# Fitting a nanobody to a helical patch on a DUF2203 protein

The surface this nanobody covers is mostly helical, a patch of leucine, isoleucine and alanine flanked by charged side chains and a loop. It belongs to a DUF2203 domain-containing protein from Planctomycetia. All structures and binding effects here are computed, not measured.

Target sequence: MNSPATPNKKYFTPEEANRTLPLVRAIVKDIVSLAGDLDRRRERLESVRKKVSSRRERDRDDPYEEEVRQMEQELKQDDRRLDEYRHELTSLGAELKDEYVGLVDFRSRMEDRDVYLCWKLGEEEIGFWHELEAGVAGRVSLLEESVAGPDSDLEGEPEA

Starting nanobody: QVQLVESGGGLAKPGGSLRLSCVATGTIYLIKLMGWYRQAPGKDRELVAEISLFLKTNYADSVKGRFTISRDDAKNAVYLQMSDLKSEDTAVYYCNISLYIYTGGRTRLYDYWGQGTRVTVSS

The two are predicted to dock like this:
């Protein structure tokens, strides 16, 4: 069943999506690096918090309490920076689907339905698409779909 | 670090044609918007034409149907094909490029301007 285009949503051709890649790639590389680093630091914070919470009250400055305070502030700063990266990416019309491997979708149309153009950090160009619900596991090469050939033959000439 | 080099201006007769070119050099991630402005003596600078990253164009009413803007991202260049020139088109034409600079984890949008190329339309 055909679905209408979503109003006010940017739809990309593969060429349009490829034009954004120099900047998208740079942002996604930073996202992947920071997201991974934040996960490791959250795990460390939980370990340090367990030590602080298992210690009874102390009469002096506790080096673990200072470490927790410092780690929390640094994590808050970097969480904000990660949100800024996500915003920069969204402002280009790209949709981040996995920040740990750098998976990005661009909304597109094939004939009369919505699909995603799919790109992952490390790929040189937009080479794949998938149905909205299929995700990366269901992605299909654009080269195979481009062999099918479109049948658009309207010229759109003005009538005057 | 980014510099714009304009060319293609000069003298034309009414009804004639000129093609303006502007090439950006330097480290460029992505050019969001490219355009041409003009300034006639004693007047404010005005938009003539602009073209977005996704090839959407916008033209001043006074030039619609006569001027065509295009961009070539491989060369970081923007062109203005001017046809059916009129004496009212006499002005200094300026290239304007808005581009992203990504550094320190932030994307910033900067505008760059060319020095201008003179177009004179007279009989």

Numbering is sequential along each chain, without an antibody scheme, and replacements always concern the binder. Its three binding loops all participate: CDR1 touches target Thr20, Leu23 and Ala26, CDR2 covers the stretch from target Lys10 to Thr20, and CDR3 reaches from target Leu23 to the acidic Asp30, Glu84 and Glu88.

## Candidate 1

Problem: Is there any binding benefit from Leu30 to Phe with Gly104 to Tyr?

Solution: None; the pair is a predicted liability. Binder Leu30 rests against target Thr20 and Leu23, while Gly104 has no stable partner. The candidate cannot be placed reliably, so crowding by the new rings is only a guess.

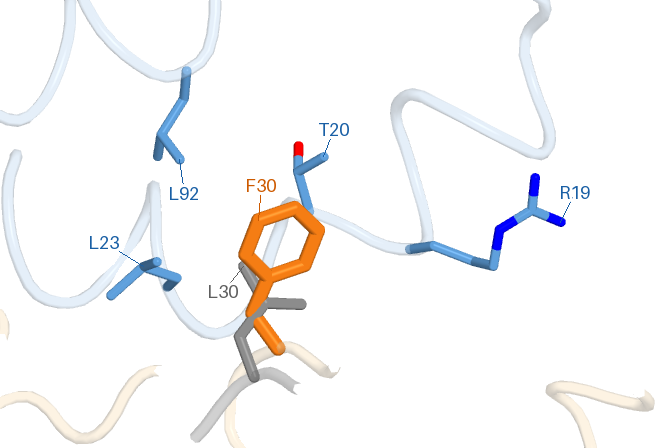
Leu30 to Phe, with the old side chain gray, the new one orange, and target Arg19, Thr20, Leu23 and Leu92 blue. Here and below, any dashes link polar atoms that lie close in one sampled model; a bond that most other predictions lack is treated as absent in the text.

## Candidate 2

Problem: If we change Leu30 to Asp and Arg106 to Tyr, do we lose affinity?

Solution: Yes, predicted affinity falls. No trustworthy complex emerges, but aspartate plausibly suits the oily target Leu23 poorly, and tyrosine cannot keep Arg106's salt bridge to target Glu84.

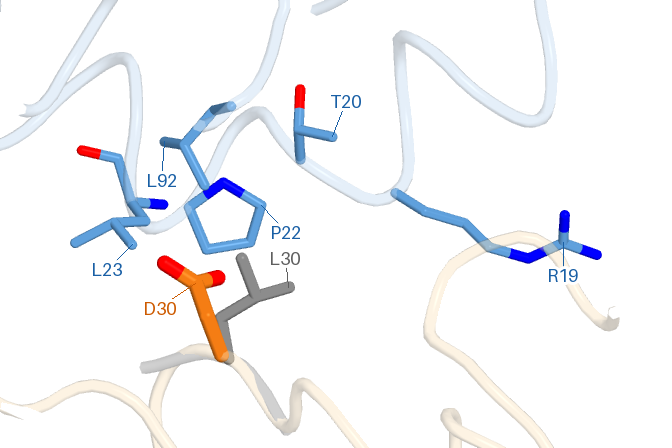
Leu30 to Asp, overlaid on the earlier pose near target Thr20 and Leu23.

## Candidate 3

Problem: Gly104 to Ala with Gly105 to Leu: keep or toss?

Solution: Toss; modelled binding worsens. Of these CDR3 glycines, only Gly105 grazes the target, at Asp30 and Tyr85. The new arrangement is uncertain, so contacts cannot explain the decline.

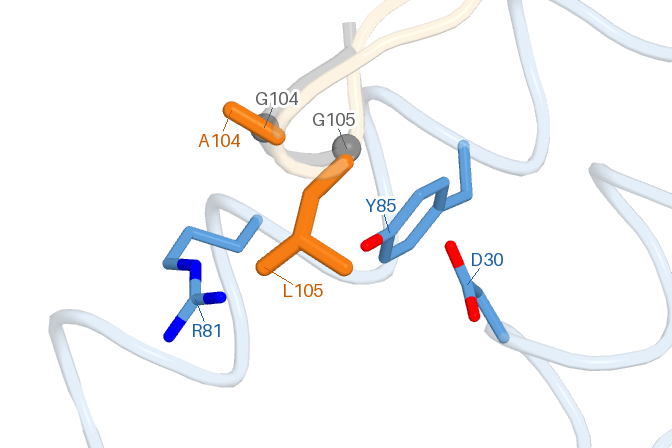
Gly104 to Ala and Gly105 to Leu, beside target Asp30, Arg81 and Tyr85.

## Candidate 4

Problem: Would you judge that Tyr102 to Arg with Gly104 to Ser makes a better or worse binder?

Solution: A far better one, by prediction. In CDR3, Tyr102 lies against target Leu23, Ala26 and Ile27 and hydrogen-bonds to Asp30. Arginine still touches Ala26 and Ile27, while its positive tip forms salt bridges with both Asp30 and Glu88. Binder Thr107 also picks up target Leu23.

Ser104 finds no steady partner, so charge pairing is the likelier explanation, though the replacements are not tested separately. Both carry forward into the best design so far.

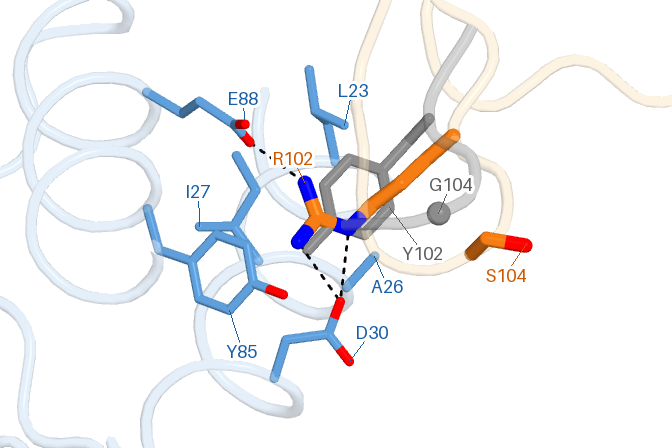
Tyr102 to Arg and Gly104 to Ser, with target Ala26, Ile27, Asp30 and Glu88.

## Candidate 5

Problem: Does binding benefit from Phe54 to Lys with Gly105 to Phe?

Solution: No, the predicted cost is large. In CDR2, Phe54 spans target Lys10, Phe12, Glu16 and Thr20. Lysine trades that spread for a salt bridge to target Glu16 and a hydrogen bond to the Tyr11 backbone, and binder Leu55 loses target Arg19. Phe105 settles against target Asp30 and Tyr85, yet the new contacts apparently cannot replace broad aromatic packing.

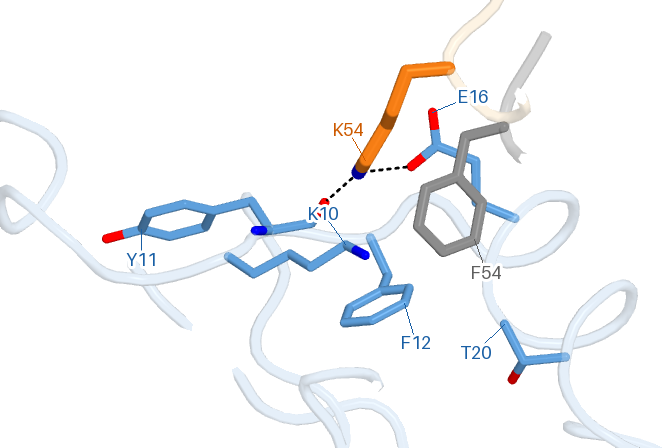
Phe54 to Lys, among target Lys10, Tyr11, Phe12, Glu16 and Thr20.

## Candidate 6

Problem: Do we lose affinity with Tyr29 to Trp and Gly105 to Lys?

Solution: Yes, computed affinity drops sharply. Tyr29 in CDR1 leans on target Ala26, and Gly105 skims target Asp30 and Tyr85. Both replacements add bulk, but without a dependable structure the cause stays open.

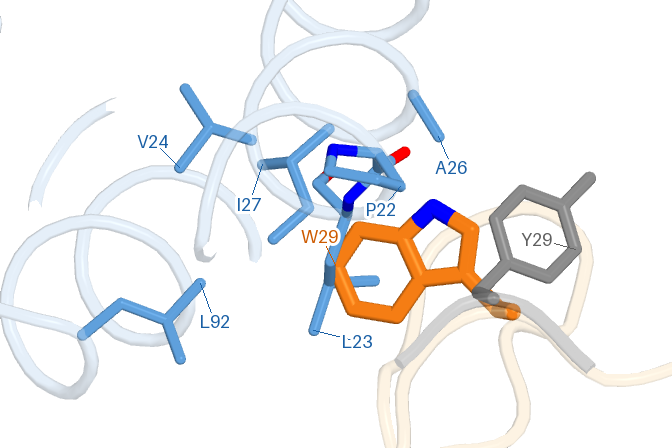
Tyr29 to Trp, superimposed on the earlier pose near target Pro22, Leu23 and Ala26.

## Candidate 7

Problem: Leu55 to Arg with Tyr100 to Met: keep or toss, binding-wise?

Solution: Toss; predicted binding is far worse. Leu55 lies along target Arg19, where arginine puts two positive charges together. Met100 retains tyrosine's contact with target Leu23, but binder Leu30 loses target Thr20. Repulsion and the missing ring may both contribute.

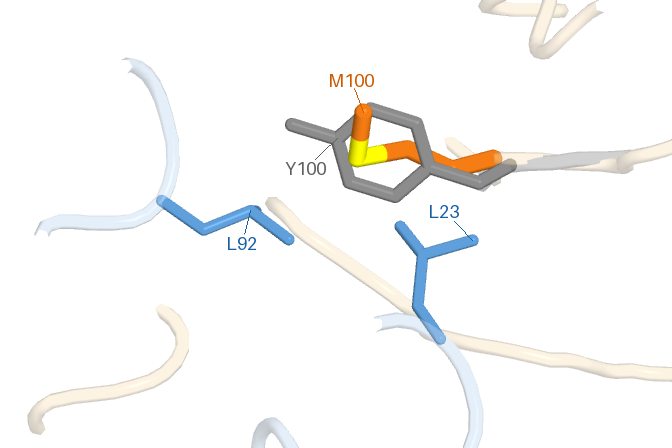
Tyr100 to Met, beside target Leu23 and Leu92.

## Candidate 8

Problem: Could you assess whether Arg102 to Glu with Thr107 to Tyr makes a better or worse binder?

Solution: A much worse one in the model. Position 102 loses its salt bridges, and the binder sits differently. Thr107 touches target Leu23 and hydrogen-bonds to Glu88, whereas Tyr107 lands on target Asp61, Asp62 and Pro63. Repulsion of the new glutamate by target Asp30 and Glu88 could explain the move.

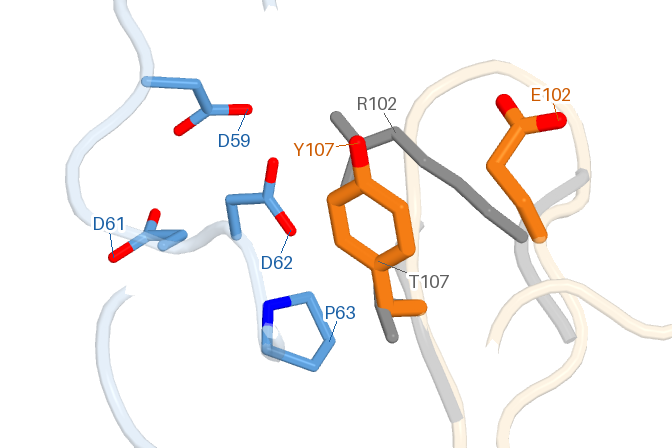
Thr107 to Tyr and Arg102 to Glu, with the old binder overlaid on the new pose near target Asp61, Asp62 and Pro63.

## Candidate 9

Problem: Any binding benefit from Phe54 to Tyr with Leu55 to Gln?

Solution: None; binding is expected to weaken. Tyrosine keeps phenylalanine's partners and adds a hydrogen bond to the backbone of target Leu92, but glutamine gives up leucine's contact with target Arg19. That loss may outweigh the added bond.

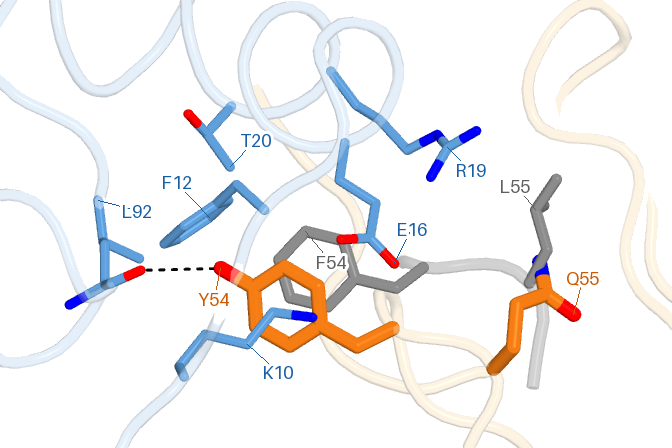
Phe54 to Tyr and Leu55 to Gln, with target Phe12, Glu16, Arg19 and Leu92.

## Candidate 10

Problem: If we change Leu55 to Phe and Thr107 to Val, does affinity fall?

Solution: Yes, steeply, in the prediction. Valine lacks the hydroxyl that threonine can offer target Glu88, and phenylalanine may fit against target Arg19 less well than leucine. Both ideas are tentative because the candidate's placement is unreliable.

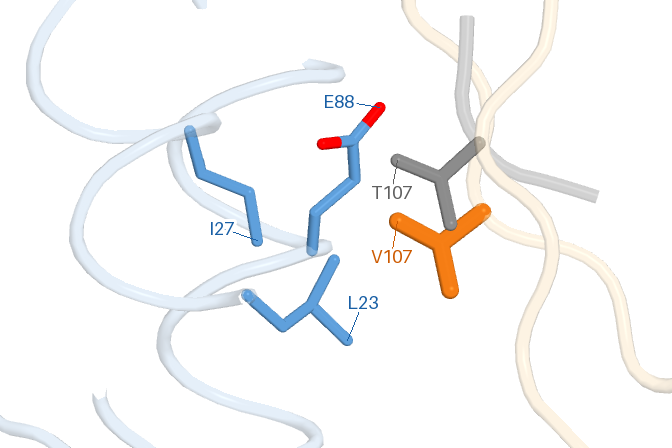
Thr107 to Val, near target Leu23, Ile27 and Glu88.

## Candidate 11

Problem: Keep or toss Tyr29 to Arg with Leu55 to His?

Solution: Either; predicted binding is about the same. Arg29 retains tyrosine's contact with target Ala26, adds Pro22 and Leu23, and hydrogen-bonds to the Pro22 backbone. His55 lets go of target Arg19. Gain and loss may cancel, and the best design so far stays unchanged.

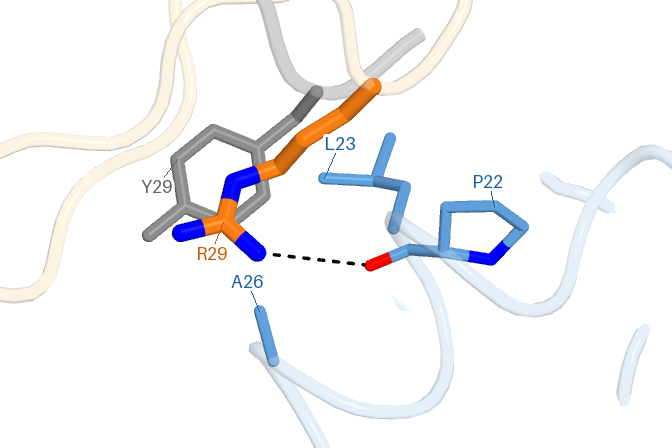
Tyr29 to Arg, beside target Pro22, Leu23 and Ala26.

## Candidate 12

Problem: Would you expect a better or worse binder from Leu30 to Tyr with Leu53 to Val?

Solution: A far worse one, as computed. Tyr30 adds target Arg19 and Leu92 to leucine's partners, and Val53 preserves the contact with Arg19. However, binder Phe54 loses target Thr20, and binder Thr107 loses its hydrogen bond to target Glu88. The larger ring may nudge the interface out of alignment.

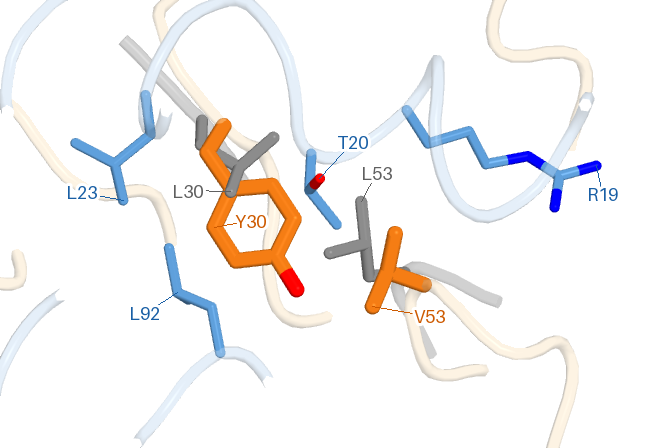
Leu30 to Tyr and Leu53 to Val, with target Arg19, Thr20, Leu23 and Leu92.

## Candidate 13

Problem: Is any binding gained from Tyr29 to Val with Arg102 to Tyr?

Solution: None; this is a large predicted liability. Tyrosine cannot form arginine's salt bridges to target Asp30 and Glu88, and valine has less reach toward target Ala26. No reliable structure shows which matters more.

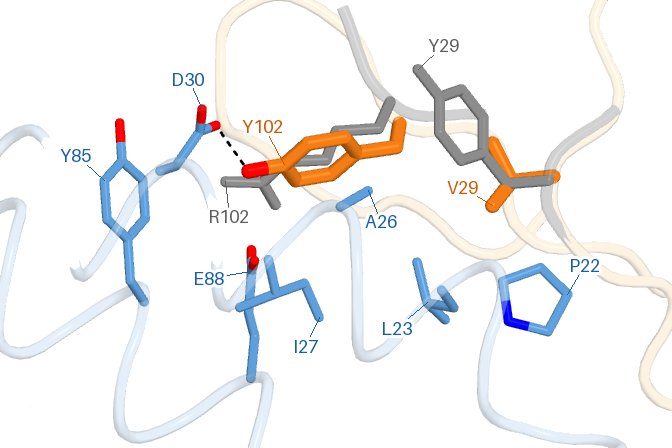
Arg102 to Tyr and Tyr29 to Val, near target Ala26, Asp30 and Glu88.

## Candidate 14

Problem: Do Tyr100 to Arg and Arg102 to Glu cost us affinity?

Solution: Yes, modelled affinity falls greatly. The binding geometry is unresolved, but both charges look misplaced: a positive one replaces the ring on target Leu23, and a negative one would face target Asp30 and Glu88.

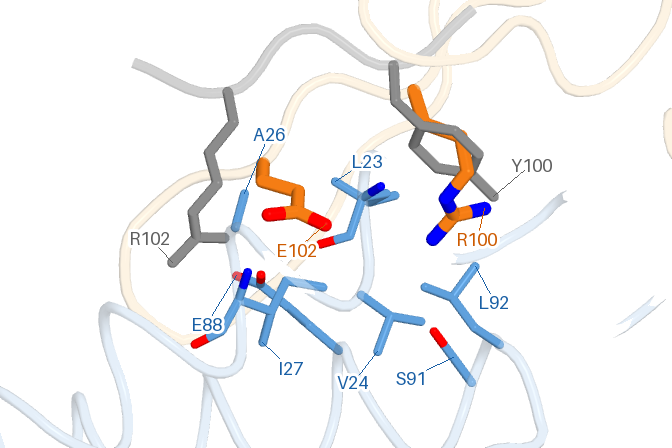
Tyr100 to Arg and Arg102 to Glu, overlaid on the earlier pose with target Leu23, Asp30 and Glu88.

## Candidate 15

Problem: Leu33 to Ile with Arg102 to Tyr: keep or toss?

Solution: Toss; computed binding worsens greatly. Tyr102 recovers its original packing and hydrogen bond to target Asp30 but forfeits the salt bridges. Binder position 33 has no lasting target contact either way, and Ser104 remains, which strengthens the inference that Arg102 drives the earlier gain.

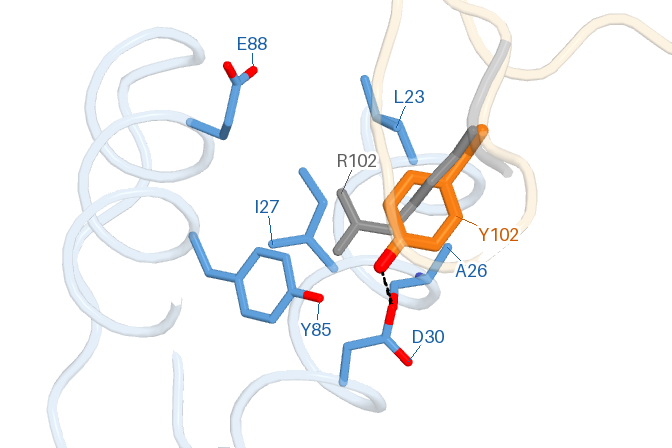
Arg102 to Tyr, among target Leu23, Ala26, Ile27, Asp30 and Glu88.

## Candidate 16

Problem: Could you assess whether Leu99 to Ala with Thr103 to Pro makes a better or worse binder?

Solution: A better one, by prediction, and both replacements are kept. Neither CDR3 position holds the target before or after. Instead, target Arg81 gains a hydrogen bond from the binder's Ser104 backbone and contact with binder Arg106, despite the arginines' like charges. The replacements may reshape or stiffen the loop, though neither can be credited alone.

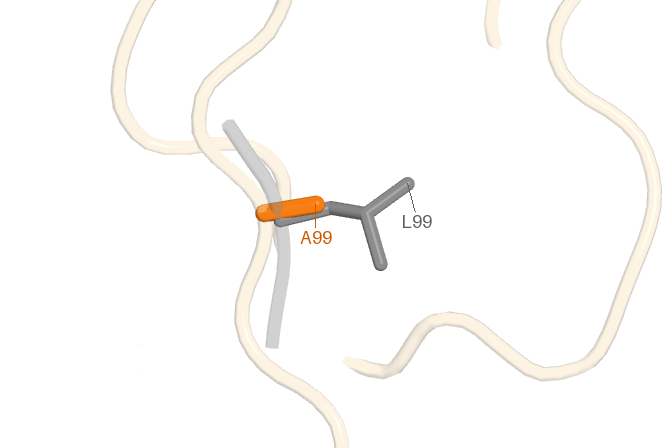
Leu99 to Ala, with no target residue close enough to draw.

## What this target wants

The best design overall carries Leu99 to Ala, Tyr102 to Arg, Thr103 to Pro and Gly104 to Ser. Its interface is confidently modelled, and its predicted binding is far better than at the start.

Final sequence: QVQLVESGGGLAKPGGSLRLSCVATGTIYLIKLMGWYRQAPGKDRELVAEISLFLKTNYADSVKGRFTISRDDAKNAVYLQMSDLKSEDTAVYYCNISAYIRPSGRTRLYDYWGQGTRVTVSS

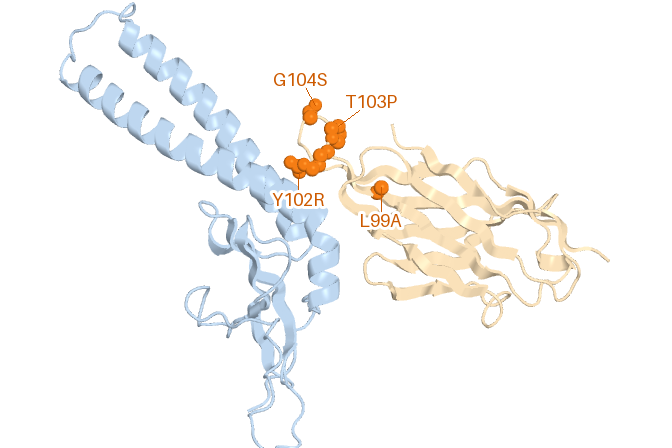
The final complex, with the target pale blue, the binder pale orange and the replaced side chains as orange spheres.

The predictions favor arginine at binder position 102, lying across target Ala26 and Ile27 and pairing with Asp30 and Glu88. Nearby, they favor a hydroxyl at binder 107 for target Glu88 and a positive charge at binder 106 for target Glu84, in a loop containing Ala99, Pro103 and Ser104.

The favored packing puts binder Leu30 and Tyr100 on target Leu23, the ring of binder Phe54 by target Phe12, and binder Leu53 and Leu55 along target Arg19. Binder position 29 appears to accept tyrosine or arginine.

Because replacements come in pairs, these preferences remain inferences. The predictions argue against acid or tyrosine at binder 102, rings or acid at 30, lysine at 54, arginine at 55 and bulky replacements for Gly105.